The starting design was a 64-residue minibinder of three helices, modelled against a largely helical surface of nuclear nucleic acid-binding protein C1D from Triparma. Nothing was measured at the bench: all structures and effects on binding were computed.

Target sequence: MESSDLSPLRSTLTSLCSIEENLAPLLKRQAEQNALMEKIKRGEEDGAVLDLQEVAEVQTAIALAYSTIRYIHARLLGNKVEKDDEIMDGLKGCRGVMKRLRERKEKEGKEGTAGAKRQKLEK

Starting binder sequence: MSTVQKLINYVNNSFKSGSSPTDISSVVALMIKFLKEELLEIAKSKLSPSEFKKFKREIRGDLA

Modelled complex:
């Protein structure tokens, strides 16, 4: 009863919904990070520390979602995404950065060095 | 030019100008919304009427 066209369309919809679900908490966290950054810039939270690792993780994840959406859009239009396409560069780059950030975080957590991970925006 | 492509162009220009990540983030959410609409148009052209009604119901559940 299902046509050969329905399954690919459902798969695409599932992918978009998954990206949207993953994007919602990232957008919320980014807004919180931006609000904290503004307070720090105004001097309203002297002891506040922005977790730069988390900022990078959130920004990179959003960039990955953007590149994935571009890929889906190109494919829906019937376009072939070539190996050297800007979209593919974005996907590879974002995934590489995310992997490095996760590996760095795991290393820092295991080493548990004194001096705590504190960084000031001035830096 | 489709709405999704216009949003892509806007985001690319924002990256080149060094705009706030917040601007890009809200645009990405809109891209998903309009991409679902483009998906619906493609489904209307490819599916039978009964399959299309089923697919449309699935999309509307997600958009609500």

The binder's second helix ran through the middle of the interface, setting V28, M31, I32, L35 and L39 against a mostly hydrophobic strip that included target L13, L16, L23, Y66, I69 and L76. Its S25 hydrogen-bonded to target Q30, and its K36 formed a salt bridge with target E20. On one flank, helix 1 lay against target Y66, R70 and H73. On the other, helix 3 and the preceding loop covered target L6, L9, R10 and L13. Each mutant was made from, and compared with, the best design so far, called the parent sequence.

## Mutant 1: I59V

Binder I59, in helix 3, rested against target L13. Shortening it to valine improved predicted binding, and the mutant became the parent sequence. V59 kept the same contact with a side chain that was still branched and hydrophobic, so the contacts did not explain the gain.

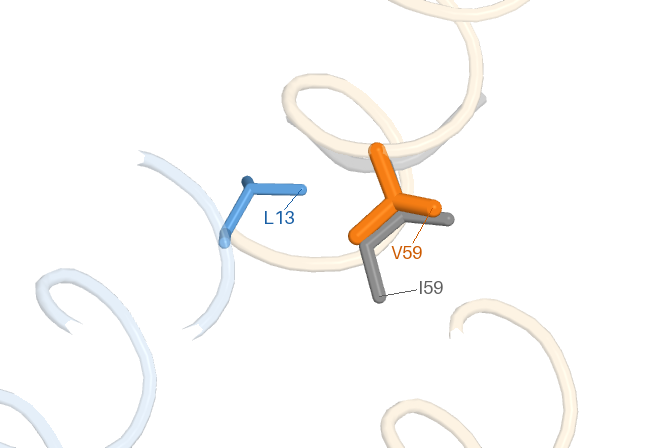
I59V beside target L13, with the old side chain in gray, the new one in orange and the target residue in blue. Each close-up shows one of several predicted models, with close polar atoms joined by dashes; the text goes by what most predictions agree on, which may be fewer bonds.

## Mutant 2: L39K/A43F/K46R/E51K

In helix 2, L39 sat among target T12, L13 and L76, A43 grazed target L9, and K46 leaned on target D5. E51, in helix 3, hydrogen-bonded to target S3. Computed binding went down sharply, and the parent sequence was kept. The binder could no longer be placed reliably, leaving no new contacts to read. Burying a charged lysine among leucines was a plausible cause, though any of the replacements could have contributed.

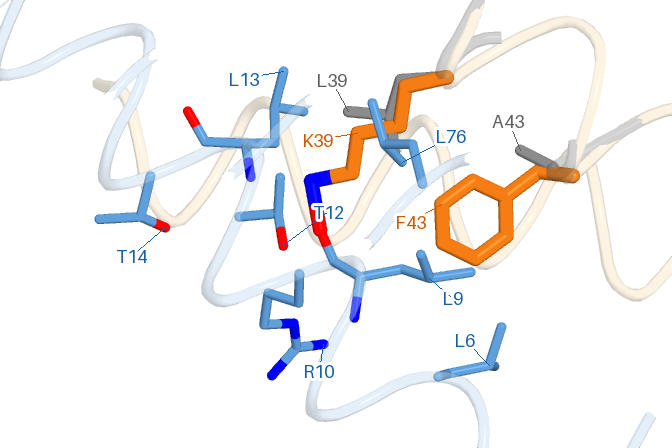
L39K and A43F with nearby target residues, including L9, T12, L13 and L76.

## Mutant 3: Q5E/V11G/N12D/S17T

These replacements all lay in helix 1. V11 pressed against target Y66, Q5 brushed target H73, N12 skimmed target Y66, R70 and E86, and S17 had no regular partner. Predicted affinity was lower, so the mutant was dropped. D12 gained hydrogen bonding to target Y66 and a salt bridge with target R70, but G11 hardly reached the tyrosine. The lost packing, along with glycine's tendency to loosen helices, may have outweighed the polar gains.

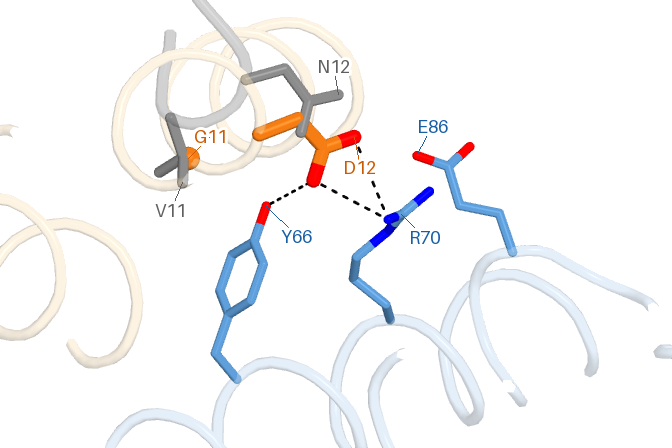
N12D and V11G with target Y66, R70 and E86.

## Mutant 4: V4N/E51N/K54W/F55L

V4, in helix 1, touched target H73. In helix 3, E51 hydrogen-bonded to target S3, K54 sat near the similarly charged target R10, and F55 spanned target L6, L9, R10 and L13. The modelled interaction got much weaker, and nothing was carried forward. N4 still met target H73, N51 bonded to target E2, and W54 lay on target L6 and R10, but L55 only grazed target L9 and L13. Losing the broad phenylalanine ring possibly cost more than relieving the charge repulsion returned.

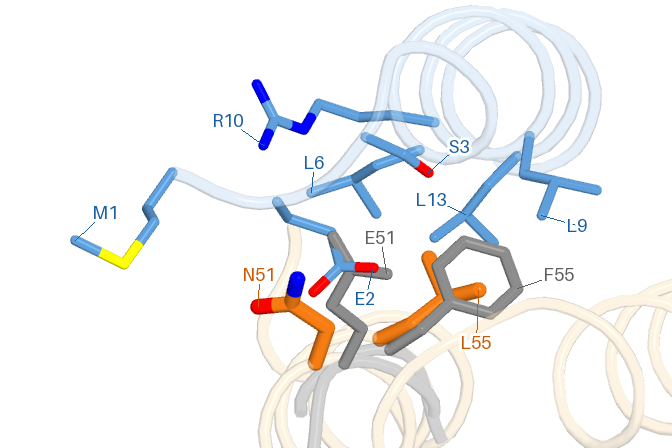
F55L and E51N with target residues including E2, S3, L6, L9, R10 and L13.

## Mutant 5: S25T/A29V/A43E/E51A

Binder S25 and E51 hydrogen-bonded to target Q30 and S3, respectively. In helix 2, A29 lightly touched target L23 and L27, as A43 did target L9. The combination was predicted to diminish binding greatly and was set aside. T25 kept its hydrogen bond and added target L27, which V29 merely brushed. A51 had no partner, and binder I42 and K46 lost their packing. E43 put a carboxylate against hydrophobic target L9, a likely mismatch.

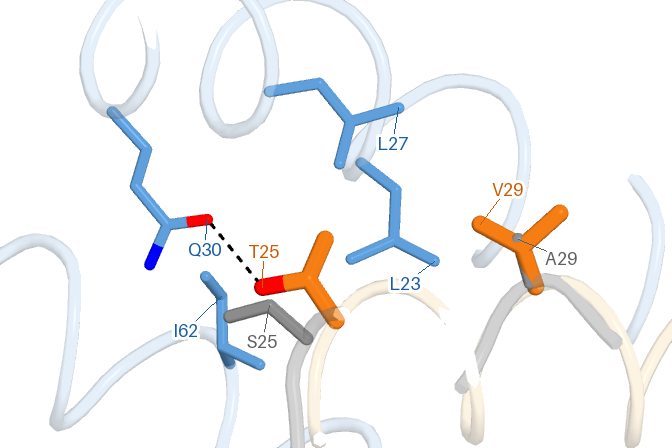
S25T and A29V with target L23, L27, Q30 and I62.

## Mutant 6: L47F

L47, in the loop between helices 2 and 3, nestled against target D5, L6 and L9. With phenylalanine there, predicted affinity was far lower, so leucine stayed. F47 retained only target L6, while binder I42, K46 and E51 lost contacts with target L76, D5 and S3, respectively. This lone replacement suggested that the rigid ring fitted poorly and disturbed its neighbours.

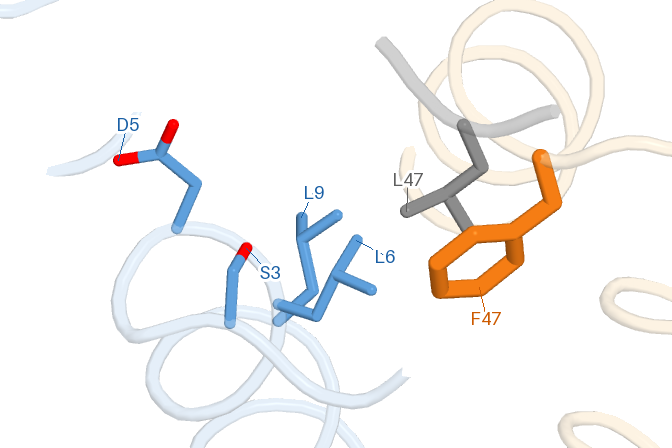
L47F with target S3, D5, L6 and L9.

## Mutant 7: V11G/S25I/V28A/I42K

Binder V11 and V28 both met target Y66, with V28 also reaching target L23. S25 bonded to target Q30, and I42 rested on target L76. Predicted binding was greatly reduced, and the parent sequence stood. I25 traded its hydrogen bond for packing against target L23, L27 and I62, and K42 lay against target L9. G11 and A28 made only glancing contact. Thinner packing around the tyrosine and a charge beside a leucine may both have hurt.

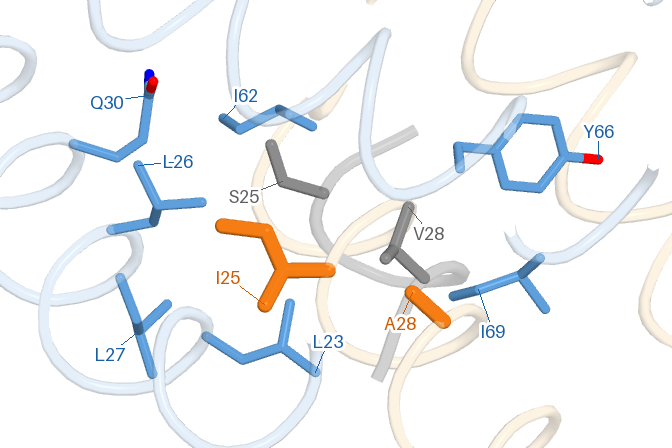
S25I and V28A with target residues including L23, L27, Q30, I62 and Y66.

## Mutant 8: K36R/E38R/L39F/E58D

Binder K36 and E58 formed salt bridges with target E20 and R10, respectively. E38 skimmed target H73 and L77, and L39 sat among target T12, L13 and L76. Computed binding fell steeply, and the mutant was discarded. Both salt bridges survived, R38 met target L76, and F39 extended to target L9, L16 and I72. However, binder I42, K46 and L47 lost contacts, so the larger ring may have propped that end of helix 2 away from the target.

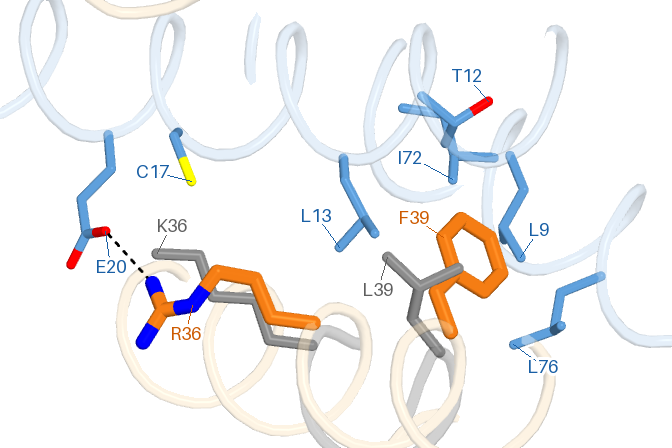
L39F and K36R with target residues including L9, T12, L13, E20 and L76.

## Mutant 9: Q5E/V28S/L39V/D62M

In helix 2, V28 lay against target L23 and Y66, and L39 against target T12, L13 and L76. Q5 brushed target H73, while D62, in helix 3, had no lasting contact. The modelled interaction got stronger, and all four replacements entered the parent sequence.

M62 now reached target L13 and C17, and V39 kept leucine's partners while adding target L9. E5 and S28 touched the target only lightly, and binder T22 gained a hydrogen bond to target N34. Methionine's added hydrophobic coverage and valine's compact fit were plausible contributors, although neither was tested alone.

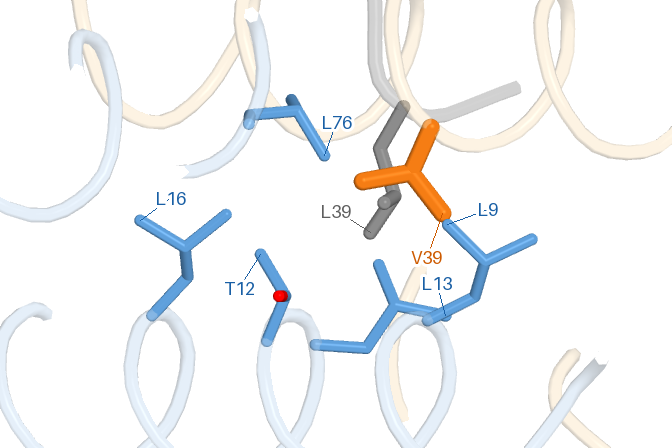
L39V with target L9, T12, L13, L16 and L76.

## Mutant 10: S25T/A43N/V59D/M62S

S25 bonded to target Q30 and touched target L27 and I62, while A43 grazed target L9. In helix 3, V59 and M62 covered target L13, with M62 also on target C17. Predicted affinity dropped a long way, and the replacements were not kept. No dependable binding arrangement emerged. Aspartate and serine probably made poor substitutes for the hydrophobic cover over that leucine.

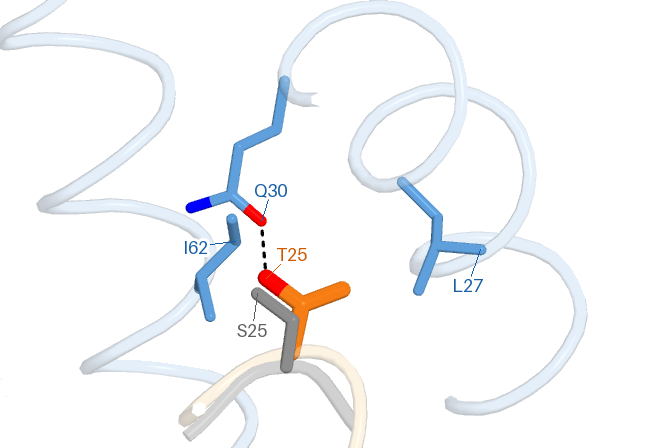
S25T with target L27, Q30 and I62.

## Mutant 11: S28A/L30A/M31L

Within helix 2, S28 lightly touched target L23, Y66 and I69, L30 had no consistent partner, and M31 pressed on target Y66 and I69. The mutant had a much weaker modelled interaction and was passed over. L31 kept methionine's partners, but the binder shifted, and helix 1 lost its hold on target Y66, R70 and H73. Branched leucine may have fitted differently from flexible methionine, or L30 may have supported the binder's own fold.

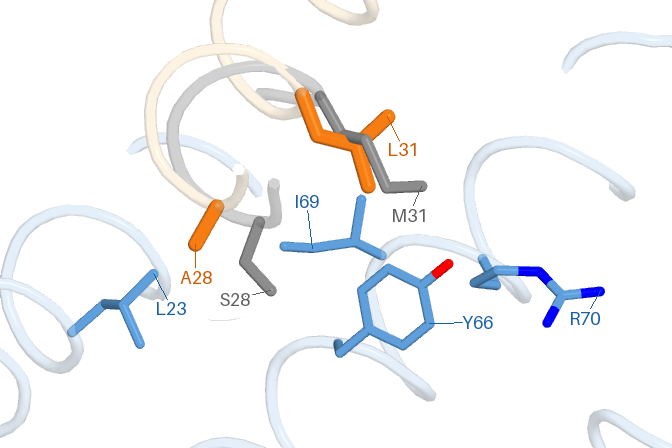
M31L and S28A with target L23, Y66, I69 and R70.

## Mutant 12: V4A/V11G/K54A

In helix 1, V4 rested on target H73 and V11 on target Y66, whereas K54, in helix 3, had no persistent contact. Trimming all three sent computed binding far down, leaving the parent sequence in place. A4 now met target L52, G11 grazed target T60, and binder M31 came off target Y66. The two valines had probably helped keep helix 1 in register.

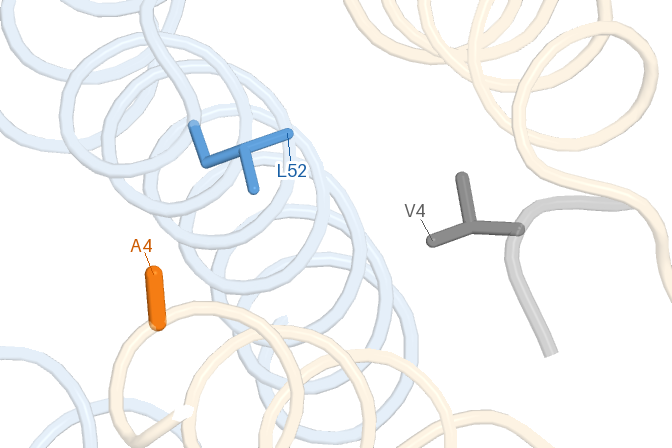
V4A with target L52, the old binder overlaid on the new pose.

## Mutant 13: P21L/I24A/M31Q

P21, in the loop before helix 2, touched target Q59. In the helix, I24 and M31 lay against target Y66, with M31 also on target I69. This set was predicted to diminish binding severely and was abandoned. None of the new side chains held a contact, and the binder moved, bringing helix 1 against target L52, V97 and L101. Stripping hydrophobic contact from around the tyrosine likely removed an anchor.

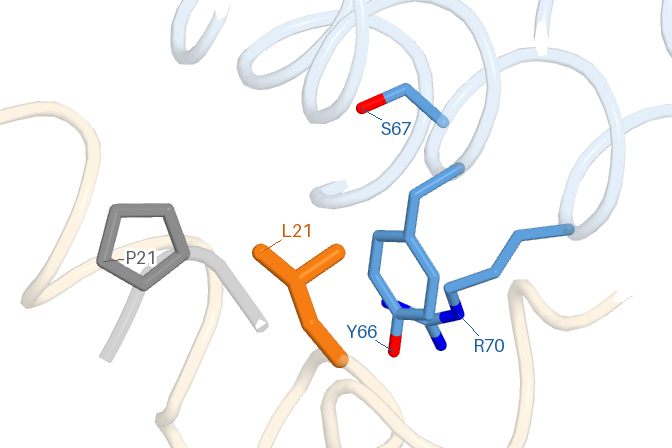
P21L with target Y66, S67 and R70, the old binder overlaid on the new pose.

## Mutant 14: P21Y/V39I/L63Y

P21 met target Q59, V39 sat among target L9, T12, L13 and L76, and L63, in helix 3, skimmed target L13. Predicted binding was essentially unchanged, so the parent sequence remained. I39 kept valine's partners, Y63 settled against target L13, and Y21 found no partner. Either each replacement was tolerated, or small gains and losses cancelled.

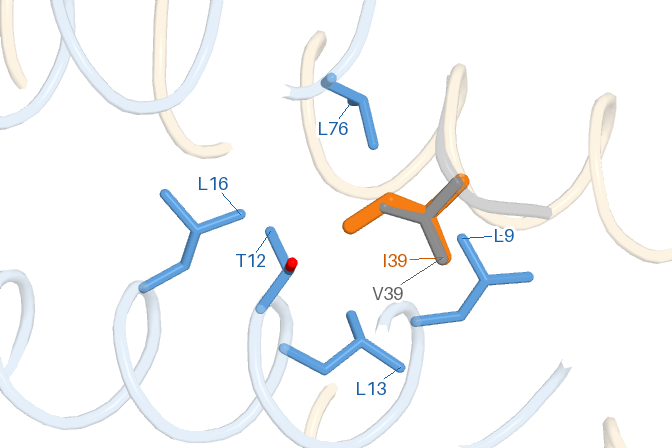
V39I with target L9, T12, L13, L16 and L76.

## Mutant 15: V11G/F15M/T22I/E37Q

V11 leaned on target Y66, and T22, in helix 2, hydrogen-bonded to target N34. Binder F15 and E37 had no regular partners. Computed binding went down, and the mutant was not retained. M15 and binder V27 reached target Y66, but G11 nearly lost it, and I22 could not make threonine's hydrogen bond. Those losses plausibly outweighed the new packing.

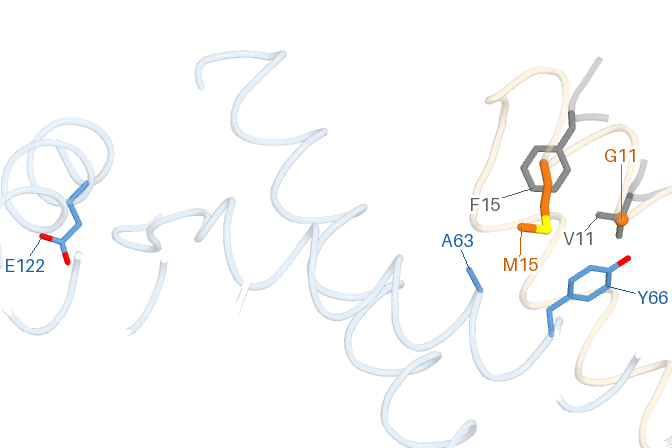
F15M and V11G with target A63, Y66 and E122.

## Mutant 16: F15M/I24L/K46M

At opposite ends of helix 2, I24 touched target Y66 and K46 brushed target D5. F15, in helix 1, had no stable contact. Together the replacements were predicted to boost binding, and they were carried forward. L24 spread across target I62, A63 and Y66, M46 grazed target S4, D5, L6 and L9, and M15 held no contact. Leucine's wider reach was a likely contributor, though it was not isolated. Binder T22 lost its bond to target N34, suggesting that this bond was dispensable.

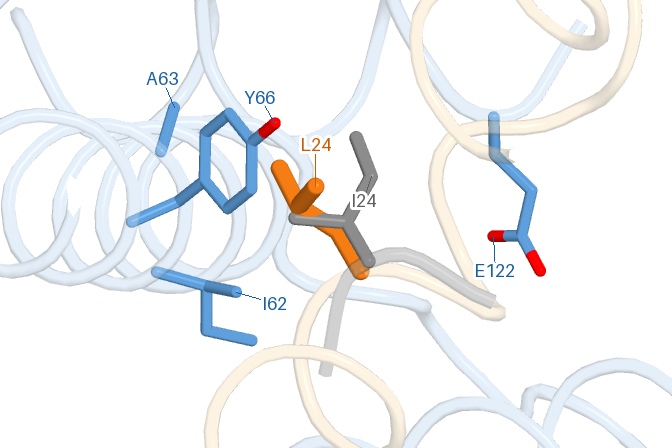
I24L with target I62, A63, Y66 and E122.

## The resulting design

Mutant 16 was the best overall, differing from the start by Q5E/F15M/I24L/V28S/L39V/K46M/I59V/D62M. Its predicted affinity was far higher than the starting design's, and its interface was modelled with confidence.

Final binder sequence: MSTVEKLINYVNNSMKSGSSPTDLSSVSALMIKFLKEEVLEIAKSMLSPSEFKKFKREVRGMLA

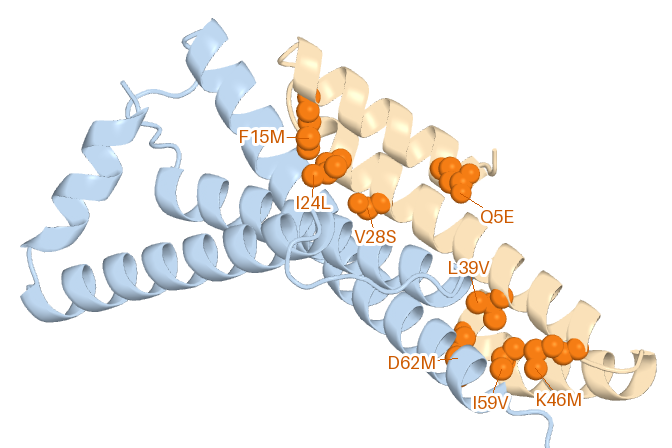
The whole final complex, with the target in pale blue, the binder in pale orange and side chains that differ from the start as orange spheres.

## What this target wants from a binder

The predictions favored well-fitted aliphatic side chains over two target patches. Around target Y66, these were binder V11, L24 and M31, with V4 and I8 holding helix 1 against target H73 and R70. Around target L6, L9, L13 and L76, they favored valine or isoleucine at binder position 39, together with I42, L47, V59 and M62, supported by aromatic F55. Binder I32 and L35 bridged the patches. The lasting polar links were binder S25 to target Q30, binder K36 to target E20, and binder E58 to target R10.

The clearest thing to avoid was phenylalanine at binder position 47, which greatly reduced predicted binding on its own. With less certainty, because the replacements came in groups, the predictions also disfavored glycine at binder position 11, threonine or isoleucine at 25, leucine or glutamine at 31, phenylalanine at 39, and charges at 39, 42, 43 or 59. Overall, they favored extending hydrophobic coverage with modestly sized side chains that left the binder seated on both patches.